The target is the molybdopterin synthase sulfur carrier subunit from an unclassified Chloroflexota organism.

Target sequence: MARLRIPTVLRPLAGGAAVVDVPAGSLGSLREAIRGGYPALAERVYGSDGRVREFVSVFVDGEDARDLGDDRPIGEGSEVVLLPAISGGA

Starting antibody Fv, with VH and VL each numbered sequentially: VH: QVQLVESGGGSVQPGRSLRLSCEASGFTFSDYLMHWVRQPPGKGLEWVSSINPDGSSTAYADSVKGRFTISRDNARNSLYLQMNSLRLEDTAFYYCAKNLHPHSRVPDDIGYWGQGTLVTVSS VL: QSVLTQPPSASGTPGQRVTISCSGSSSNDGEVFVYWYQQLPGTAPKLLIYRNNKRPSGVPDRFSGSRSGTSASLAISGLRSEDEADYYCAAVDIDLPADLVFGTGTKVTVL

Here is the predicted structure of the unmutated complex.
């Protein structure tokens, strides 16, 4: 299992969880697992085209998903981090 | 060559103001999140403030909120720190810093630092 | 907000491996990325390691970073006299990603 770490502002969309176990697989299978298990969270993170929305970032083992394709492996023990974007800073 | 050159440091009495400037060159300044980090002489590093690429979002350490204002002028490739109501504990070297990667919307990968400018607050 | 604790000093002879720990005040639930900076005497800090274990271009591979549970570590293998410096960790909080917290610093001495 890989781990999905969720910031406080998004936790209500994941049943209040700070960390969610997700199946190992790929960046694409992660998106589909989130869509299936946490559809409200998925709608906040991903657009209809499957790309990450502007107001959040997704990091896979410290790599920004903007630089990765859907076939990027997510292994056992991988850490996926959702971070709020610094759009409002103050 | 990336260059960050700070200026505007000096000695002032408590309660006074200073404005620090940082002139940037060697990169597309408007693409990068920028920071101020300070270091009291002989002590460790402390993050002070950050500003996003278009200047619309700012963040501050609790120790400086309400007293310091970060700003940028992308047409002049310049970063600023307005420091009001200065206190003895604000005495430090102040570093201008830029993120390693452009267009960052989240975590601060501070990748390059200027040489710093000294602010001394003393009575 | 938390303080990142480092040992105040570490030492080694040339060729040895030195490690520096960095620990947060909690279980690290909020601290998701750790960074390491080198500060040579009289100079500005330089980035060595970003987002736990990544090395920017130009940093020798004898510098390595790791993060495990509640702590992080910088390792310097093949210690050289030019490695004598202050080393700082820093961390990004998942809820405050603009707010970088620095560690207390470690002076490395090459004997």
């Amino acid at each position: 299992m890989a781990r999905l770490r969720i910031p406080t502002v998004l936790r209500p969309l994941a049943g209040g969880a700070a960390v969610v176990d997700v199946p190992a697989g790929s960046l694409g299978s992660l998106r589909e697992a989130i869509r299936g298990g946490y559809p409200a969270l998925a709608e906040r993170v991903y657009g209809s085209d499957g790309r990450v929305r502007e107001f959040v970032s997704v990091f896979v083992d410290g790599e920004d998903a903007r630089d990765l394709g859907d076939d990027r492996p997510i292994g056992e023990g991988s850490e996926v981090v959702l971070l709020p974007a610094i759009s409002g800073g103050a | 060559q990336v260059q960050l050159v700070e200026s505007g440091g000096g000695s002032v009495q408590p309660g006074r103001s200073l404005r620090l400037s940082c002139e940037a060159s060697g990169f597309t300044f408007s693409d990068y999140l920028m920071h101020w980090v300070r270091q009291p002489p002989g002590k460790g590093l402390e993050w002070v403030s950050s500003i996003n690429p278009d200047g619309s979002s700012t963040a501050y350490a609790d120790s400086v909120k309400g007293r310091f204002t970060i700003s940028r002028d992308n047409a002049r490739n310049s970063l600023y720190l307005q420091m009001n109501s200065l206190r003895l504990e604000d005495t430090a070297f102040y570093y201008c810093a830029k993120n390693l990667h452009p267009h960052s919307r989240v975590p601060d990968d501070i990748g390059y630092w200027g040489q710093g400018t000294l602010v001394t607050v003393s009575s | 907000q938390s303080v990142l604790t480092q040992p105040p000093s570490a030492s080694g002879t040339p060729g040895q491996r030195v490690t520096i720990s960095c620990s947060g005040s909690s279980s690290n639930d909020g601290e998701v990325f750790v960074y390491w900076y080198q500060q040579l005497p009289g100079t500005a800090p330089k980035l060595l390691i970003y987002r736990n274990n990544k090395r920017p271009s130009g940093v020798p591979d004898r510098f390595s970073g790791s993060r495990s549970g509640t702590s992080a570590s910088l390792a310097i293998s093949g210690l050289r006299s030019e490695d004598e410096a202050d080393y700082y960790c820093a961390a990004v909080d998942i809820d405050l990603p603009a707010d970088l917290v620095f560690g207390t610093g470690t002076k490395v001495t090459v004997l």

All structures and binding outcomes here come from computer prediction, and none is measured in an experiment.

The first candidate carries VH S57A. In silico, this edit should not alter affinity for the target. The serine, in CDR-H2, lies against target S87 and hydrogen bonds to the backbone of G88. Alanine gives up that bond but rests on I86 and S87, so the hydroxyl appears dispensable. The starting design remains the template, the best design so far and the basis for the next candidate.

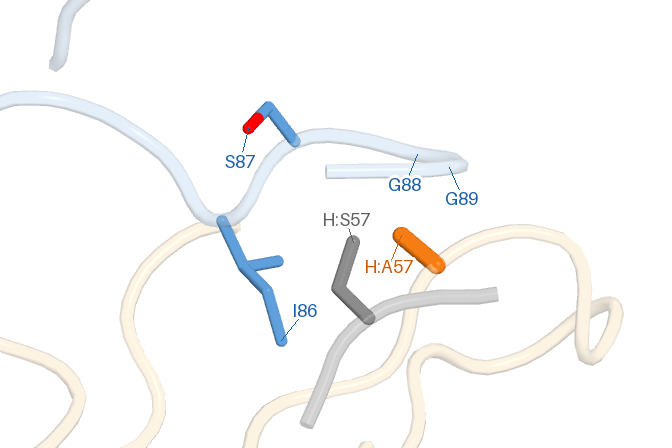
VH S57A beside target I86, S87, G88 and G89, with the old side chain gray, the new one orange and the target's residues blue. Each close-up shows one of several predicted models, with close polar atoms joined by dashes; the description keeps to bonds found in a majority of the models.

Computed for VL I94F: weaker binding to the target. In CDR-L3, isoleucine nestles among target R5, I6, P7, V81 and L83. Phenylalanine reaches only P7 and L83, and neighboring VL D95 loses its packing and backbone hydrogen bond at target T8. A flat ring probably fits this patch less well than a compact, branched side chain. The isoleucine stays.

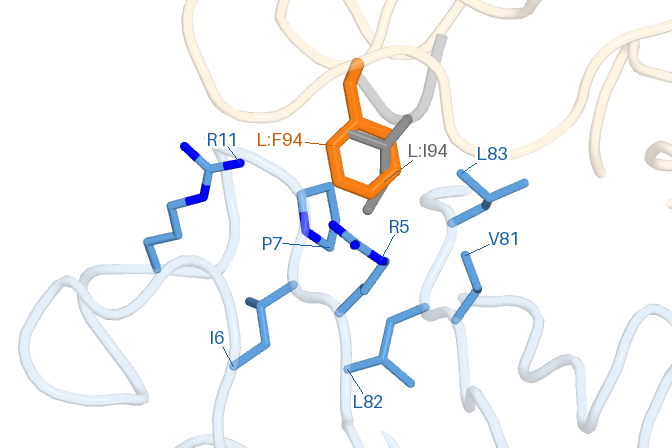
VL I94F with target R5, I6, P7, R11 and V81 to L83.

The predicted outcome of VH V106I for engagement of the target is no change. Both residues lie against target F59 and L83 from CDR-H3. The extra carbon finds no new partner, and the template is unchanged.

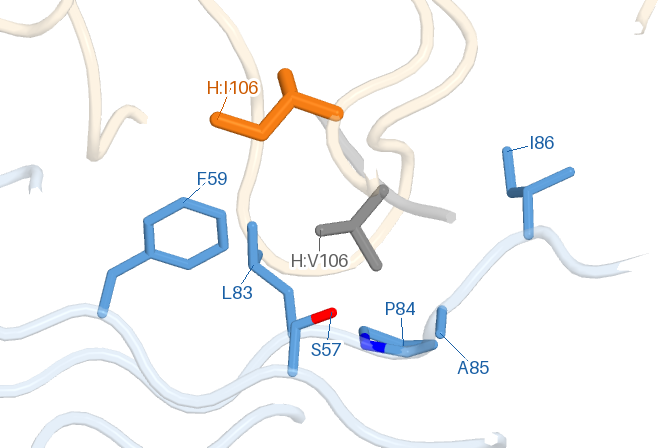
VH V106I with target S57, F59 and L83 to I86.

In silico, VL E31F should raise affinity for the target. This CDR-L1 position only grazes target R5, whether it holds the acid or the aromatic ring, so the contacts do not explain the gain. The candidate becomes the template.

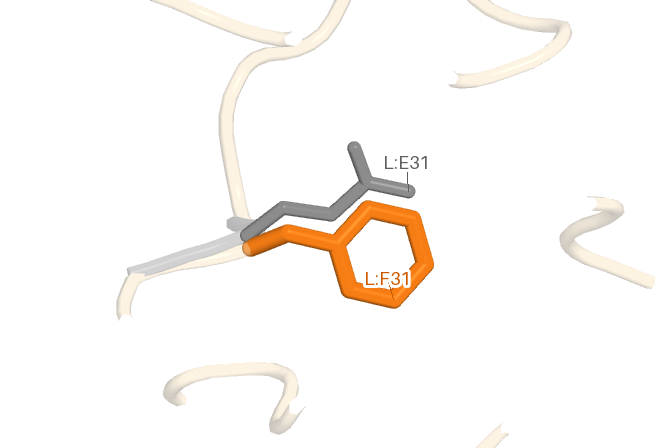
VL E31F, with no target residue near enough to be drawn.

Computed for VH N99D, VH V106G and VL F31Y together: tighter binding to the target. VH position 99 has no lasting contact in either form, and VL Y31 still only brushes target R5. Glycine at VH 106 gives up the packing on target F59 and L83, which adjacent VH P107 takes over, while VH R105 trades a hydrogen bond to the backbone of target R53 for one to E54. Glycine may let CDR-H3 settle differently, but no single edit can be credited. All three enter the template.

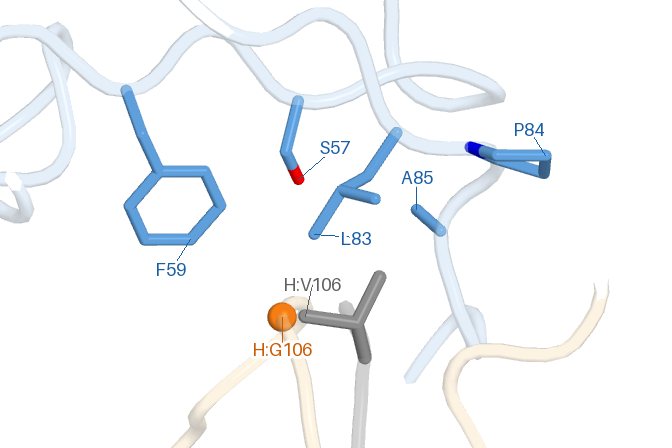
VH V106G with target S57, F59 and L83 to A85.

The predicted outcome of VL F33K for engagement of the target is a large loss. The CDR-L1 phenylalanine covers target F59, G62, V81 and L83, a largely nonpolar surface. Lysine keeps only F59 and L83, the pose shifts, and VH P107 leaves those same residues. Salt bridges form elsewhere but do not compensate, which suggests that this surface needs a broad hydrophobic cover. The edit is dropped.

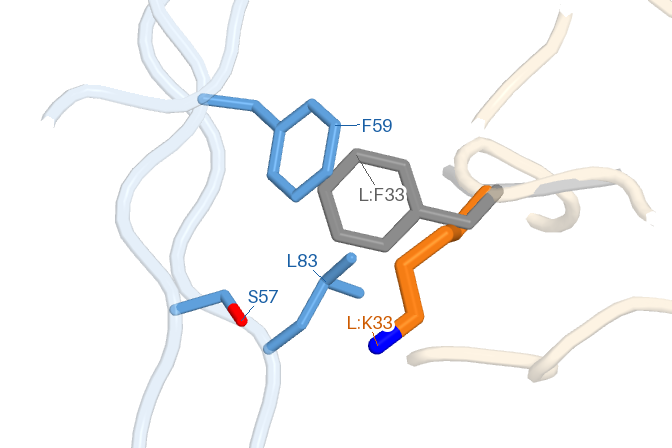
VL F33K with target S57, F59 and L83, the old binder laid onto the new pose.

In silico, VH D54Q, VL F33T and VL I94W together should sharply lower affinity for the target. The model cannot place this candidate with confidence, so its contacts are unknown. VH D54 only skims target G88 in the template, whereas VL F33 and I94 cover the nonpolar patch around target V81 and L83. Disturbing that cover is a plausible cause, though the edits cannot be separated. None is kept.

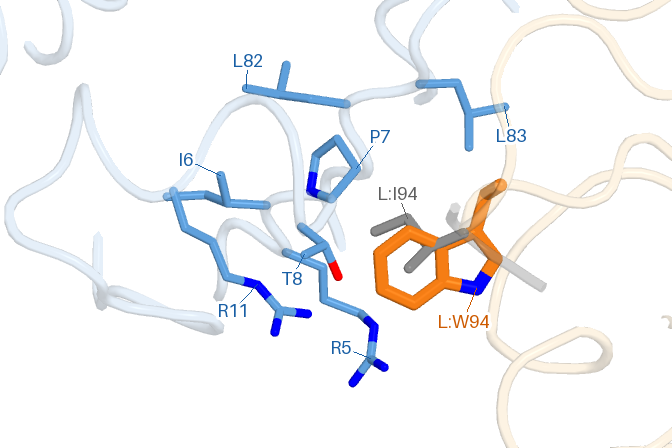
VL I94W with target R5 to T8, R11, L82 and L83.

Computed for VH S104R: essentially unaltered binding to the target. The CDR-H3 serine has no stable partner, and arginine forms a salt bridge with target D67. Competition from water and the cost of ordering a long side chain may cancel the benefit. The template keeps serine.

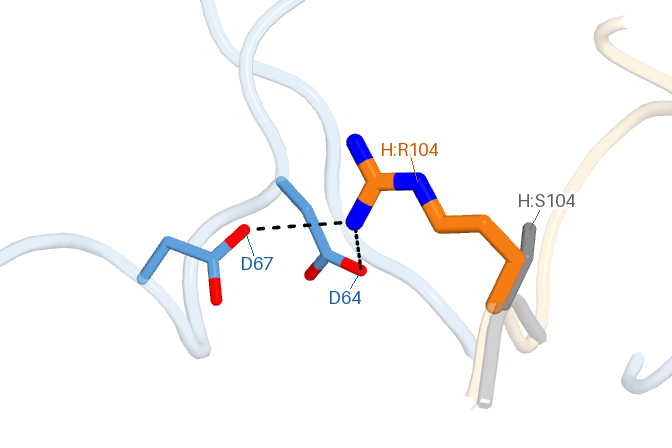
VH S104R with target D64 and D67.

The predicted outcome of VL D95N for engagement of the target is a large loss. The CDR-L3 aspartate sits against target T8 and hydrogen bonds to both its side chain and its backbone. Asparagine bonds to T8 and R11 but loses the backbone bond and the packing, and VL I94 slips off target I6. T8 begins a helical turn, where exposed backbone NH groups often favor a carboxylate, so the charge probably matters. Aspartate is retained.

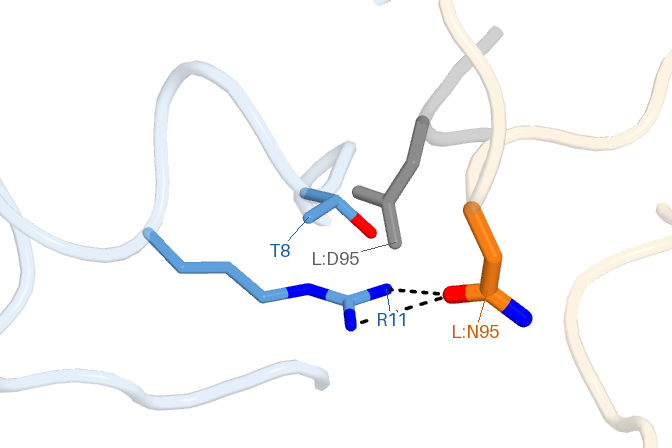
VL D95N with target T8 and R11, the old binder laid onto the new pose.

In silico, VH G106S, VH D108Y and VL V32I together should greatly lower affinity for the target. Locally, little looks amiss: VH S106 and Y108 turn glancing contacts into packing on target F59 and I86, respectively, and VL I32 keeps the valine's partners, target R5 and V81. Elsewhere, VH R105 loses its bond to the target E54 backbone while pairing with D64 and D67, and VL R51 and K54 lose contacts at target G62 and D61. The added bulk may unsettle these loops, but the responsible edit is unknown. The template stands.

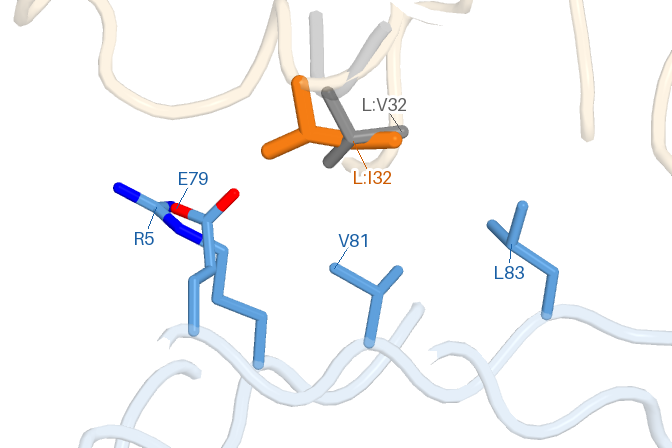
VL V32I with target R5, E79, V81 and L83.

Computed for VH N52V, VL D29I and VL F33S together: much weaker binding to the target. The Fv adopts a different pose. VH position 52 exchanges a hydrogen bond to the target S87 backbone and contact with G88 for packing on I86, and VL position 29 loses its backbone bond to target R5. VL S33 touches target F59 and bonds to the G62 backbone but leaves V81 and L83. This fits a need for the phenylalanine without isolating it. All three edits are discarded.

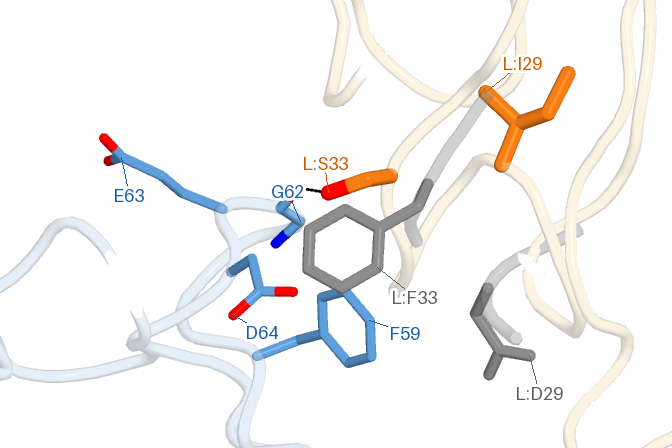
VL F33S and VL D29I with target F59 and G62 to D64, the old binder laid onto the new pose.

The predicted outcome of VL I94R for engagement of the target is a large loss. Arginine abandons the isoleucine's seat between target R5 and L83 and merely skirts L83 and P84, as the pose shifts. Like phenylalanine, it probably has the wrong shape, and it also brings positive charge to a nonpolar patch bordered by R5. The template is unchanged.

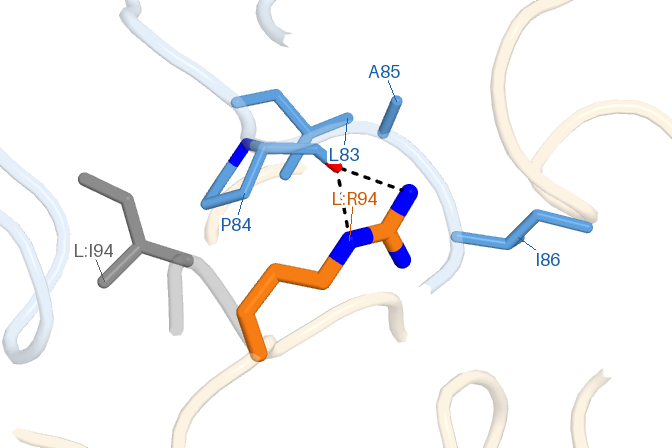
VL I94R with target L83 to I86, the old binder laid onto the new pose.

In silico, VH H101R should raise affinity for the target. The CDR-H3 histidine makes no lasting contact, whereas arginine lies against target F59 and forms a salt bridge with D64, despite the like charge of R66 nearby. VH H103 also regains a backbone hydrogen bond to target R66. Combining an ion pair with packing may explain why this arginine helps where VH R104 does not. The candidate becomes the template.

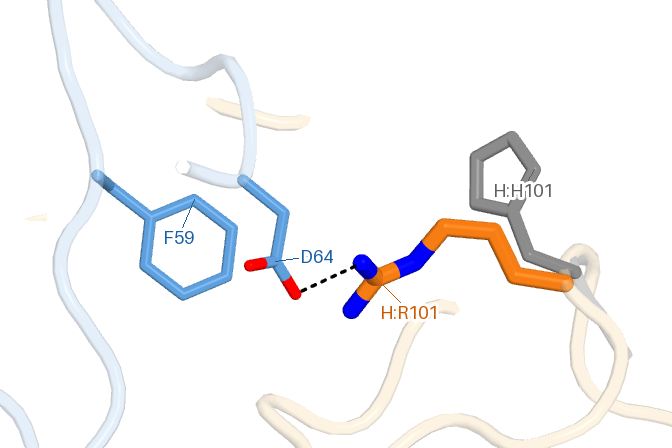
VH H101R with target F59 and D64.

Computed for VH P107K, VL R51S and VL K54H together: much weaker binding to the target. VH K107 still rests on target F59 and L83, but CDR-L2 lets go. VL R51 had packed on target F59 and bonded to the G62 backbone, while VL K54 had bonded to the D61 backbone, touched G62 and paired with E63. Their replacements hardly reach this loop. The pose shifts, and VH R101 loses its salt bridge to target D64. The acidic loop likely prefers long, basic partners, although removing the proline may also contribute. None is carried forward.

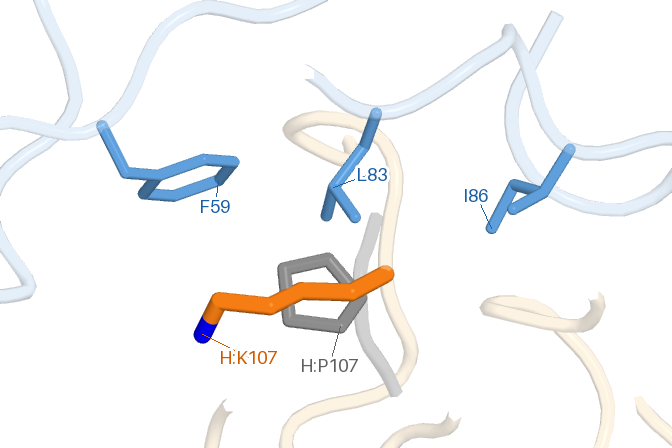
VH P107K with target F59, L83 and I86.

The predicted outcome of VH D108S for engagement of the target is no change. Both CDR-H3 side chains only graze target I86, so the charge seems to matter little here. The template keeps aspartate.

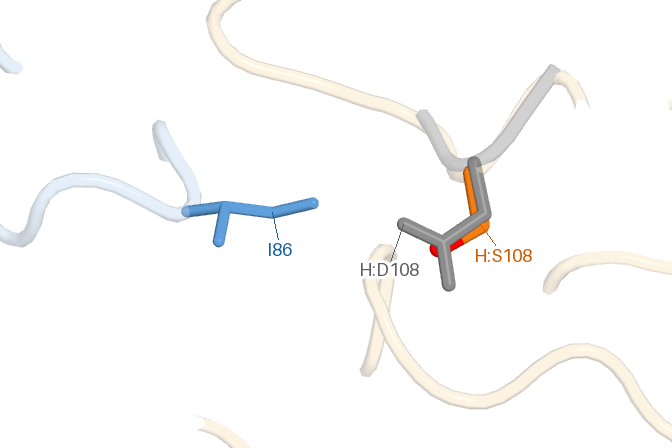
VH D108S with target I86.

In silico, VH S57A on the current template should not alter affinity for the target. Alanine again keeps contact with target S87 and forfeits the hydrogen bond to the G88 backbone. That bond, near the target's probably flexible C terminus, appears to be worth little. Serine stays.

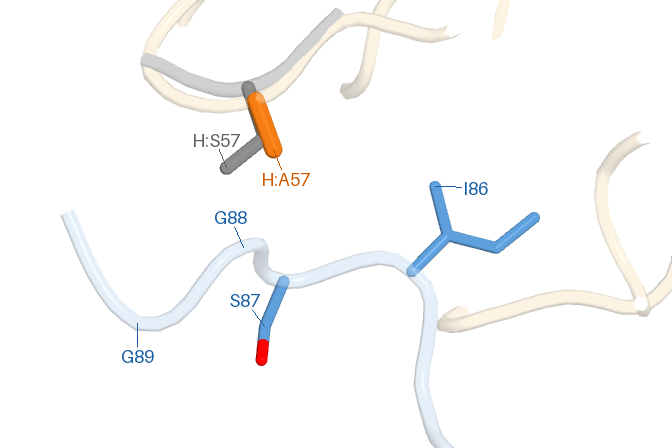
VH S57A with target I86 to G89.

Computed for VL V32F: much weaker binding to the target. The ring keeps the CDR-L1 valine's contacts with target R5 and V81 and adds E79. However, VL F33 comes off target V81 and VL I94 comes off I6, suggesting that extra bulk here pries the neighbors from their places. Valine is retained.

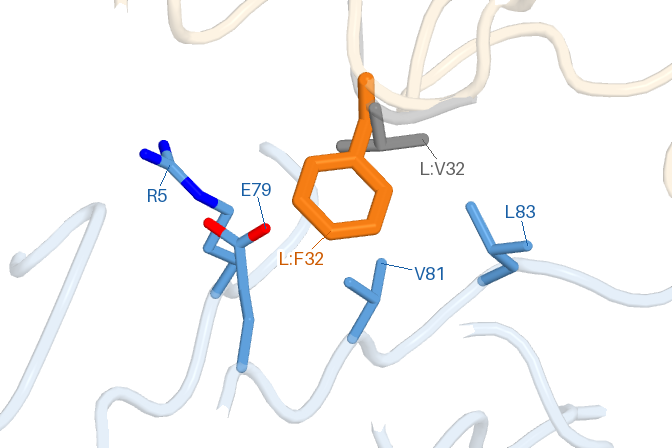
VL V32F with target R5, E79, V81 and L83.

The predicted outcome of VH R105H for engagement of the target is a loss. The CDR-H3 arginine hydrogen bonds to the target R53 backbone and lies along E54, R66 and A85. Histidine preserves only the main-chain bond to target I86, and VH H103 loses its bond to R66. The shorter side chain probably cannot span this surface. The edit is not kept.

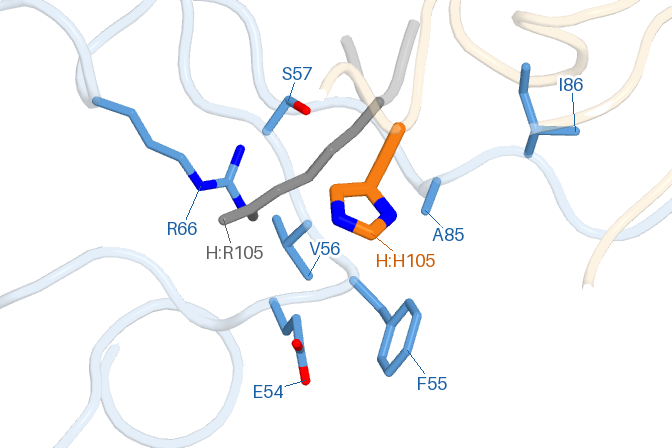
VH R105H with target E54 to S57, R66, A85 and I86.

The best design overall is the template carrying VH N99D, H101R and V106G with VL E31Y. It is predicted to bind far better than the starting Fv, and its interface is modelled with confidence.

Final sequence: VH: QVQLVESGGGSVQPGRSLRLSCEASGFTFSDYLMHWVRQPPGKGLEWVSSINPDGSSTAYADSVKGRFTISRDNARNSLYLQMNSLRLEDTAFYYCAKDLRPHSRGPDDIGYWGQGTLVTVSS VL: QSVLTQPPSASGTPGQRVTISCSGSSSNDGYVFVYWYQQLPGTAPKLLIYRNNKRPSGVPDRFSGSRSGTSASLAISGLRSEDEADYYCAAVDIDLPADLVFGTGTKVTVL

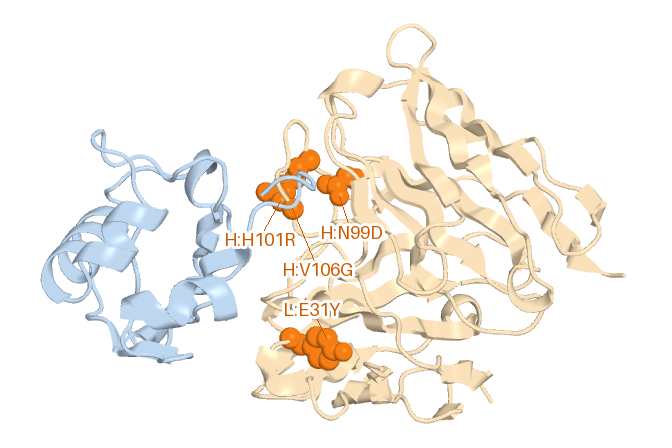
The whole final complex, with the target pale blue, the binder pale orange and the side chains that differ from the start as orange spheres.

For this target, the predictions favor a closely fitted hydrophobic cover over F59, V81, L83 and the nearby I6 and P7. That means an aromatic ring at VL 33, isoleucine at VL 94 and a small valine at VL 32, with VH P107 alongside in the best design. Around this center, they favor aspartate at VL 95 for target T8, arginine at VH 101 for target F59 and D64, and arginine at VH 105 to reach the target R53 backbone. Long, basic residues at VL 51 and 54 appear to suit the target loop from D61 to E63, and an aromatic residue is favored at VL 31, though the evidence for the pair is not isolated and the reason for the aromatic is unclear. The tested edits at VH 57 and 104, and serine at VH 108, make little predicted difference. The predictions argue against extra bulk at VL 32 or 94, positive charge at VL 33 or 94, neutralizing VL D95 and shortening VH R105.